# Fitting a minibinder to sigma-70

How can a small protein cover greasy side chains while accommodating the charged ones beside them? That is the problem posed by this largely helical site on RNA polymerase subunit sigma-70 from Paraglaciecola, where leucines and aromatic rings lie among acids, amides and bases.

Target sequence, possibly a single domain: MQQVELDMLVIRAQQGDEPALLLLFEHYQPALLQFAYRLLGEHSAAQDAVQNAWLKTLKNLRALHNPAVFKSWIYRALRWSATDLLRQLHIQQQRSSELAVDEVESENSVAHDSLTAALKGLPEDEYLAVYLFYFTQLSLVEIALVQEVPVGTVKTRLFRAKAKLKVTLENDHEY

Starting binder, 80 residues: MPDDDDDEEDELEIEMYFELFAEALRPIMRRLRRSGGDDDDDDEDDPEFQALLRKLRRIMRRLNPRMARRRARRRRRRRR

A model of the two together, with the target as the first chain:
């Protein structure tokens, strides 16, 4: 689906066109869910975060001046929801790590297991920047809108993440 | 056995759940349209509104794995 067609769907959804919103949902939902799961590590929390992101976006949809910014808008809403839930899950994991066998990283990390583990070791903002750039293919400007920082900060986050990943992957060569 | 059968079945189930999603969205969109975008609604305490949100969550729980599988299959085909 081309960007101009997505922009028209946003305009129609702003006017209350339910079918247009469903097409936007179909287009974005798989990527949003995958992103949320990569941040949260749990399917139920990821679904909650994506639902909350859609509801926040719907409440503010009429205020969206530029339909081309819709992608950044919904990813930003998702980032906020995921950040809040990630903090809650971290606290919950610490309390239940004695009881549960944690295989969190193995559930969605079928390919590139060492890369996925290295990514999970990154600070949240660096992980987010890498994921949005390489896996979701957002532009630097779109990522800057999602993270609410200047483009230069996004570039710094990507640089630091790449440096850390390079060190981690070089240390895995000790067969 | 071709993997295209899994794509067809996921697509049919996705369309079914989209119809349910549309039904759940209709009253939500009506309330958001009536509010005009300002915060003059008490939706967080409305049991009917909360039931709509719970229904939406259940529908998304059915959609999400199917859409994720479809996306993963499309990515594998593009890499090969």
């Amino acid at each position: 689906m081309q960007q101009v067609e997505l922009d028209m769907l946003v305009i129609r959804a702003q006017q209350g066109d339910e079918p247009a919103l469903l097409l936007l949902f179909e287009h974005y939902q798989p990527a949003l869910l995958q992103f949320a799961y990569r941040l949260l590590g749990e399917h139920s929390a990821a679904q909650d975060a994506v639902q909350n992101a859609w509801l926040k976006t719907l409440k503010n949809l009429r205020a969206l001046h530029n339909p081309a910014v819709f992608k950044s808008w919904i990813y930003r809403a998702l980032r906020w929801s995921a950040t809040d839930l990630l903090r809650q899950l971290h606290i919950q994991q610490q309390r239940s790590s004695e009881l549960a066998v944690d295989e969190v990283e193995s559930e969605n990390s079928v390919a590139h297991d060492s890369l996925t583990a290295a990514l999970k070791g990154l600070p949240e903002d660096e992980y987010l920047a890498v994921y949005l750039f390489y896996f979701t293919q957002l532009s630097l400007v779109e990522i800057a809108l999602v993270q609410e920082v200047p483009v230069g900060t996004v570039k710094t986050r990507l640089f630091r993440a790449k440096a850390k990943l390079k060190v981690t992957l070089e240390n895995d060569h000790e067969y | 056995m071709p993997d295209d059968d899994d794509d067809e079945e996921d697509e049919l189930e996705i369309e079914m759940y989209f119809e349910l999603f549309a039904e759940a969205l209709r009253p939500i969109m009506r309330r958001l349209r009536r509010s005009g975008g300002d915060d003059d609604d008490d939706d967080e305490d409305d049991p009917e509104f909360q039931a709509l949100l719970r229904k939406l969550r259940r529908i998304m729980r059915r959609l999400n794995p199917r859409m994720a599988r479809r996306r993963a299959r499309r990515r594998r085909r593009r890499r090969r």

All structures and binding outcomes here are computed, and none has been measured. Each design makes substitutions in the binder that is the running best, and these carry forward only if predicted binding improves.

## Helices 1 and 3 along the target

Binder R26 forms a salt bridge with target E18. True or false: R to K at position 26 changes binding very little? True, by prediction. Lysine still lies against target E18 without the bridge, and a new bridge from binder R61 to target D48 may compensate.

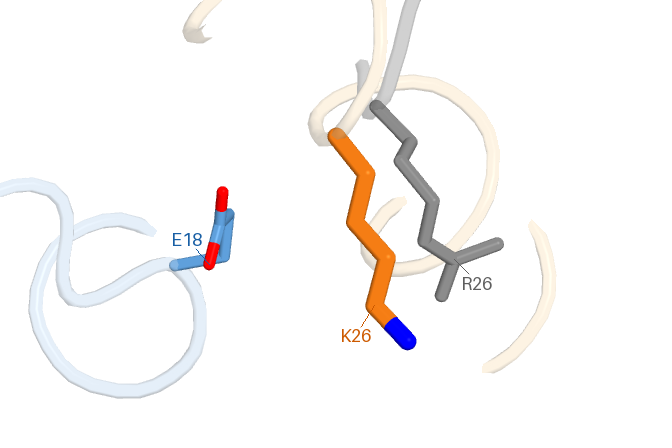
R to K at position 26 beside target E18, with the old side chain gray, the new one orange and target residues blue. These views use one predicted model apiece and draw its polar contacts as dashes; a bond that most other predictions lack is treated as absent in the text.

Binder M60 rests against target F25 and Q51. Does binding get better or worse with M to R at position 60? Worse, the prediction says. No reliable bound arrangement emerges, plausibly because a charge is costly to bury beside an aromatic ring.

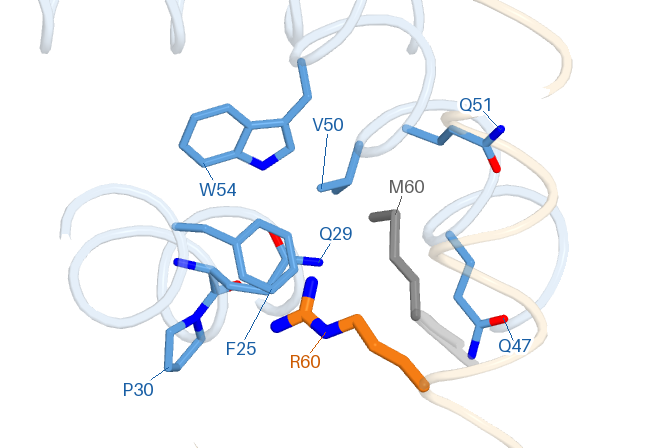
M to R at position 60, overlaid on the earlier pose near target F25, Q51 and W54.

Binder F21 touches target L22 and F25, while binder R70 pairs with target E26. Should F to I at position 21 with R to N at position 70 bring hope or worry? Worry, as binding is predicted to worsen. The pose is uncertain, and losing either the ring or the charge could be responsible.

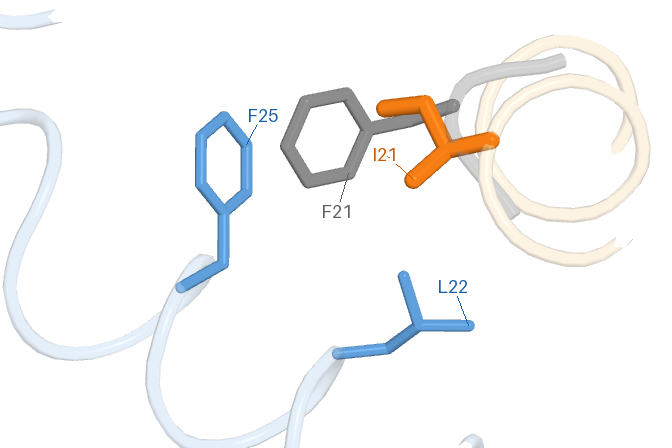
F to I at position 21, beside target L22 and F25.

Binder L53 contacts target L55 and makes a backbone hydrogen bond to target Q51; binder L56 grazes target L55. Would L to A at position 53 with L to Q at position 56 leave binding unaffected? No, modelled binding drops. The new contacts are unclear, but both substitutions remove nonpolar surface that may support the interface.

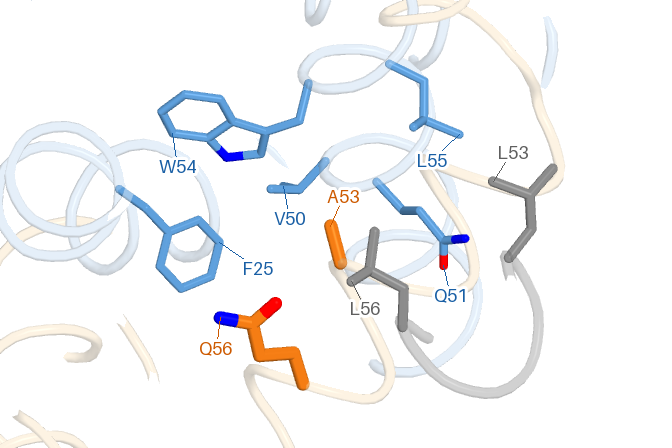
L to A at position 53 and L to Q at position 56, overlaid on the earlier pose near target Q51 and L55.

Binder N64 hydrogen-bonds to target Q29 and touches target L33. Would N to Y at position 64, with L to D at the lightly engaged position 56, beat the running best? It is expected to fall short, with no dependable pose. Tyrosine may crowd the site, or aspartate may dislike its nonpolar surroundings.

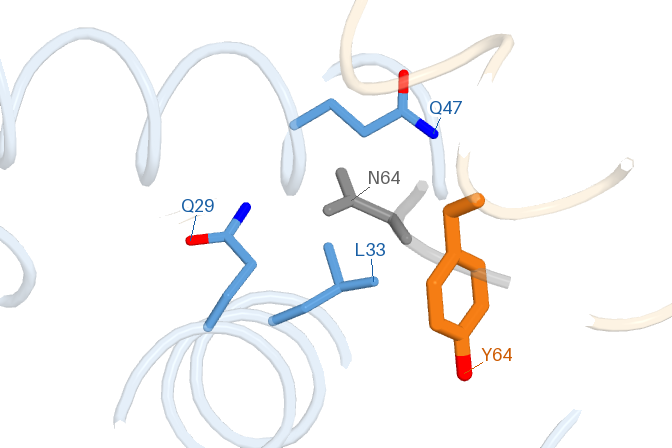
N to Y at position 64, overlaid on the earlier pose near target Q29, L33 and Q47.

Binder F21 covers target L22 and F25, and binder R57 engages target S44, D48 and Q51. Does F to S at position 21 with R to M at position 57 tighten or loosen binding? Predicted binding loosens. Placement is unresolved, though removing both aromatic packing and a salt bridge is a plausible cause.

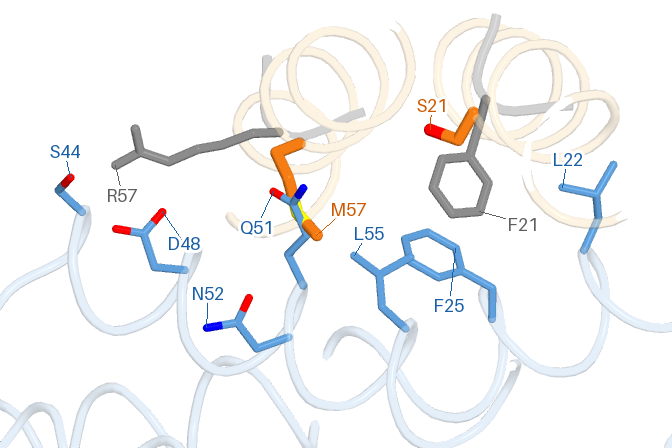
F to S at position 21 and R to M at position 57, overlaid on the earlier pose near target F25, S44 and D48.

Binder L32 leans on target K59, and binder R70 bridges to target E26. True or false: L to Q at position 32 with R to Q at position 70 matters little? False; computed binding deteriorates. No clear pose results, and glutamine may replace neither leucine's packing nor arginine's charge.

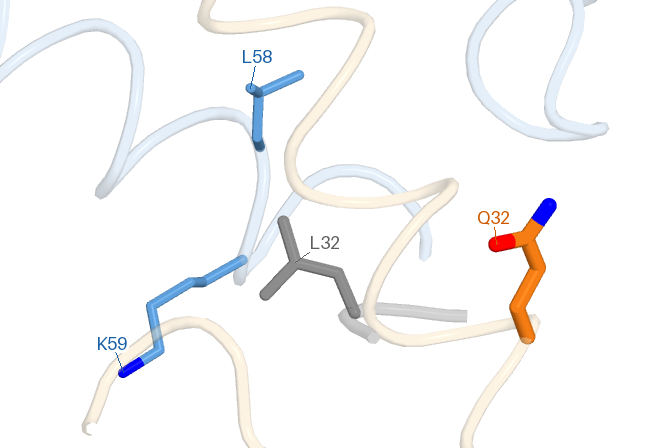
L to Q at position 32, overlaid on the earlier pose near target L58 and K59.

Binder E11 has no lasting target contact, whereas binder L53 meets target Q51 and L55. Is binding better or worse with E to L at position 11 and L to R at position 53? Worse, in the model. The geometry is uncertain, but arginine seems a poor partner for the target's leucine.

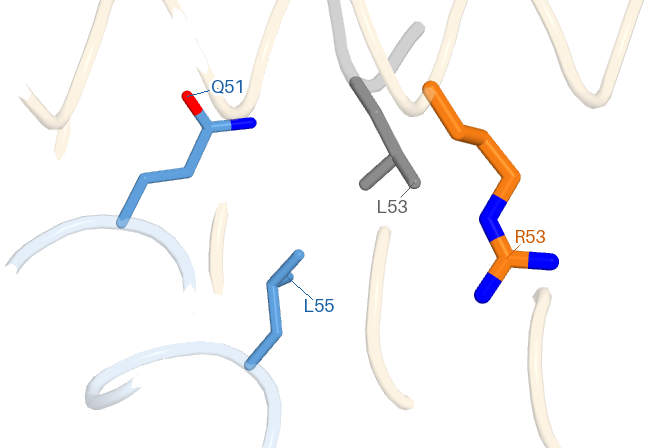
L to R at position 53, overlaid on the earlier pose near target Q51 and L55.

Binder M67 spans target F25, E26, Q29 and P30; binder R71 reaches target P30, A31 and Q34. Is M to T at position 67 with R to Q at position 71 welcome or worrying? Worrying, since predicted binding weakens. The design has no settled placement, perhaps because shorter side chains cannot span this patch.

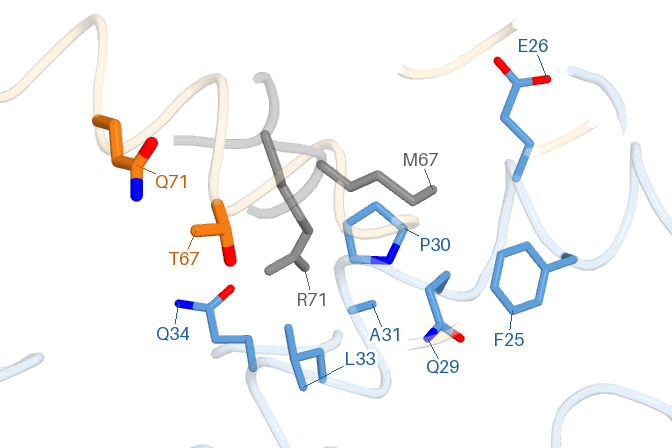
M to T at position 67 and R to Q at position 71, overlaid on the earlier pose near target F25, P30 and Q34.

## Around target K59 and across the site

Binder L32 touches target K59, while binder D40, in helix 2, makes no consistent contact. Would L to I at position 32 with D to I at position 40 leave binding unchanged? No, predicted binding rises, and this becomes the running best. Binder I40 takes over target K59 as binder I32 meets target R62, and helix 1 gains other contacts while helix 3 loses some. The isoleucines probably suit the hydrocarbon stems of these basic residues, though neither can be credited alone.

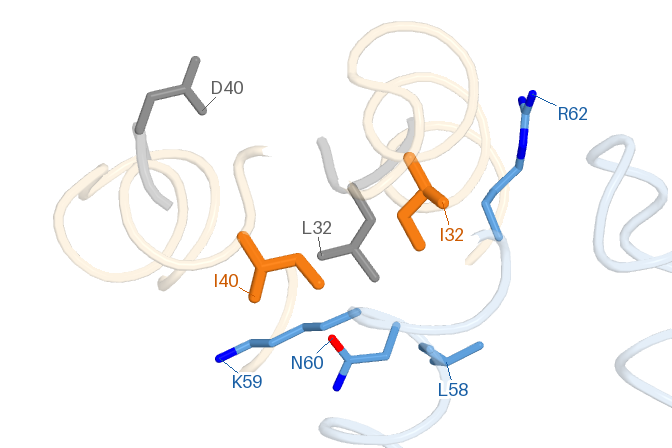
L to I at position 32 and D to I at position 40, near target K59 and R62.

Binder F49 also lies against target K59, and binder N64 meets target Q29 and L33. Would F to A at position 49 with N to Y at position 64 beat the running best? It is predicted to fall far short, without a reliable pose. Lost ring packing or added tyrosine bulk could explain it.

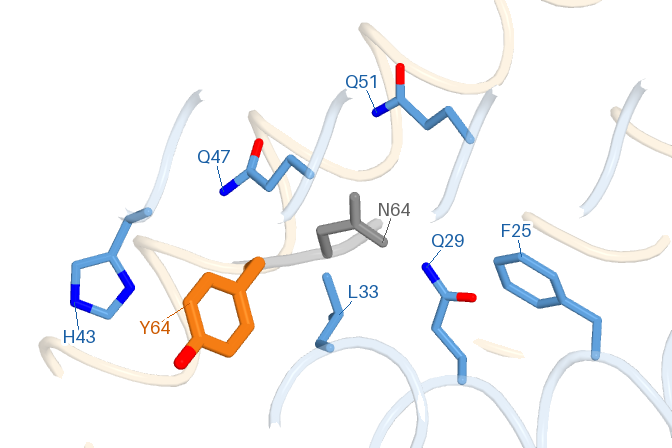
N to Y at position 64, overlaid on the earlier pose near target Q29 and L33.

Binder R26 and R61 form salt bridges with target E18 and D48, respectively. Does R to N at position 26 with R to P at position 61 make binding tighter or looser? Far looser, by computation. Contacts cannot be assigned, but both charges are gone and proline may disrupt helix 3.

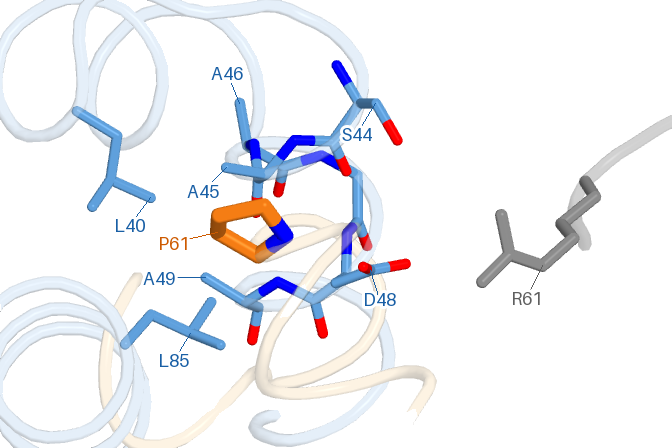
R to P at position 61, overlaid on the earlier pose near target S44, Q47 and D48.

Binder R33 hydrogen-bonds to target G16 and R62; binder D42 has no regular target partner. True or false: R to A at position 33 with D to E at position 42 changes little? True; predicted binding is similar, so the running best stays. Alanine keeps the backbone bond to target R62 and glutamate stays unengaged, suggesting the bond to target G16 is dispensable.

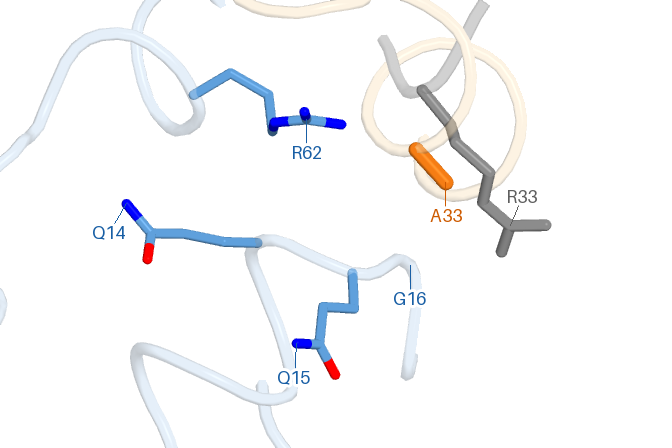
R to A at position 33, near target G16 and R62.

## The patch at target E18 to Q29 and its neighbors

Binder F18 contacts target F25 and E26, while binder R26 pairs with target E18. Is binding better or worse with F to W at position 18 and R to N at position 26? Much worse, the model indicates. With the pose in doubt, an oversized ring and a lost charge both remain possible causes.

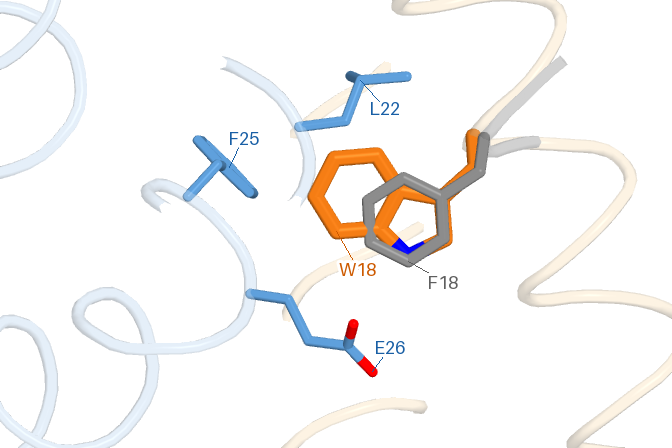
F to W at position 18, near target L22, F25 and E26.

Binder A22 just brushes target E18 and L22, and binder F49 rests on target K59. Should A to L at position 22 with F to H at position 49 raise hopes or concerns? Concerns, as predicted binding falls steeply and no trustworthy pose remains. Both designs replacing binder F49 fare badly, hinting that its nonpolar ring matters.

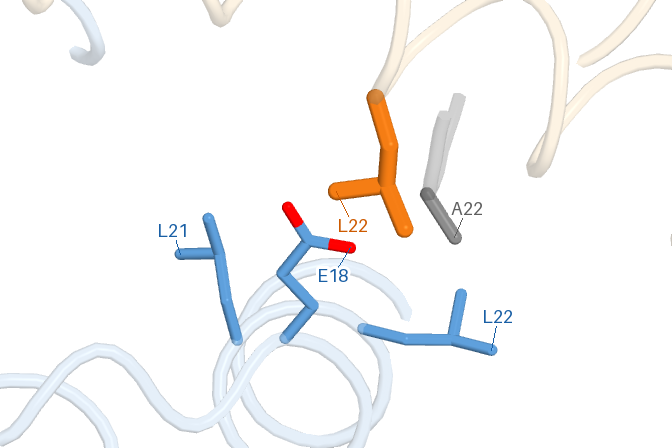
A to L at position 22, near target E18, L21 and L22.

Would A to L at position 22 leave binding unaffected if paired instead with N to S at position 64, where asparagine meets target Q29 and L33? No, modelled binding rises greatly, and both substitutions join the running best. Leucine reaches target E18, P19 and L22, while serine keeps the hydrogen bond to target Q29. Some contacts go, including binder R26's salt bridge. Leucine may fill a gap and serine may ease crowding, but their contributions are not separated.

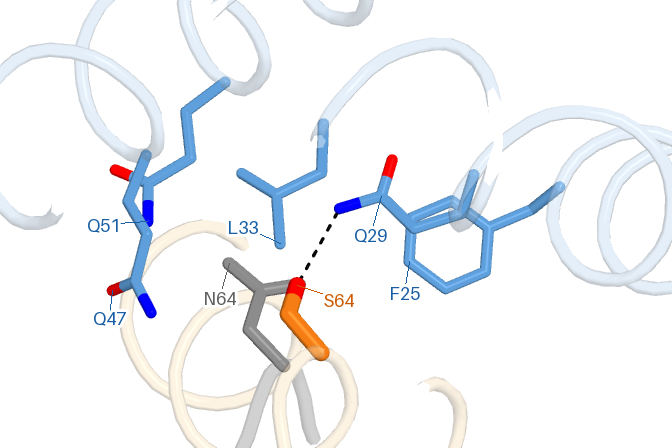
N to S at position 64, near target Q29 and L33.

Binder L25 sits against target E18 and L21. Would L to A at position 25 beat the running best? Yes, by prediction, and it is carried forward. Alanine hardly reaches either residue, but binder F21 gains target L21, binder M29 gains target A13, and binder R26 recovers its bridge to target E18. Binder R71 loses its bond to target Q34. Less bulk may let helix 1 seat better.

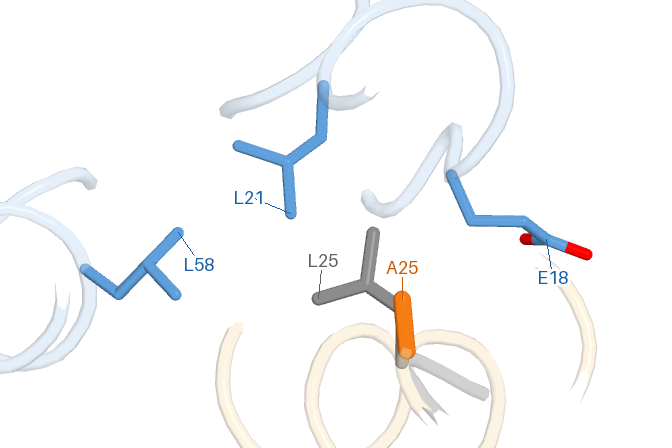
L to A at position 25, near target E18, L21 and L58.

Binder I40 presses on target K59, while binder L56 skims target L55 and L58. Does I to V at position 40 with L to F at position 56 tighten or loosen binding? It is expected to loosen greatly, leaving no convincing pose. Valine may offer too little surface, or phenylalanine too much bulk.

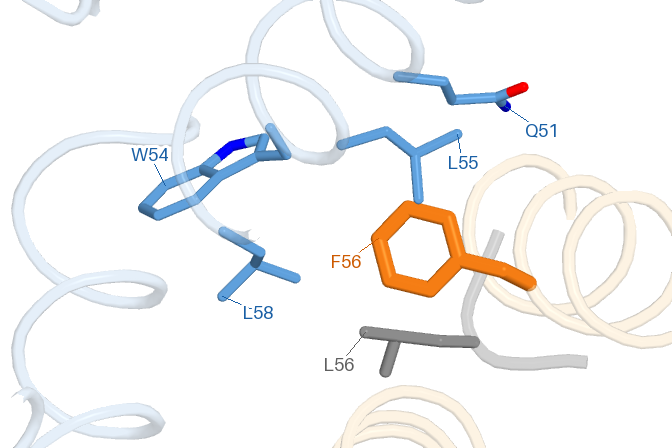
L to F at position 56, near target W54, L55 and L58.

## The whole interface

The best design carries A to L at position 22, L to A at position 25, L to I at position 32, D to I at position 40 and N to S at position 64. It is predicted to bind far better than the start, with a confidently modelled interface.

Final sequence: MPDDDDDEEDELEIEMYFELFLEAARPIMRRIRRSGGDDIDDDEDDPEFQALLRKLRRIMRRLSPRMARRRARRRRRRRR

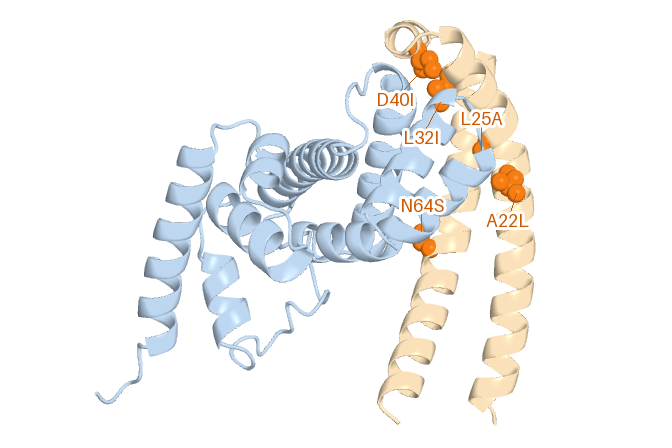
The final complex, with the target pale blue, the binder pale orange and side chains that differ from the start as orange spheres.

What does this target want? The predictions favor a nonpolar center, with binder F18, F21, M60 and M67 around target L22 and F25, and binder L53 on target L55. Along helix 1, they favor leucine at position 22 alongside a small alanine at 25. Isoleucines at binder positions 32 and 40 together suit target R62 and K59. Around that center, binder arginines 26, 61 and 70 pair with target E18, D48 and E26, and a small polar residue at 64 bonds to target Q29.

The predictions argue most directly against arginine at binder position 60. Paired substitutions also suggest avoiding proline at 61, tyrosine at 64, asparagine at 26, loss of the charge at 70, and replacement of the phenylalanines at 21 and 49 or the leucines at 53 and 56.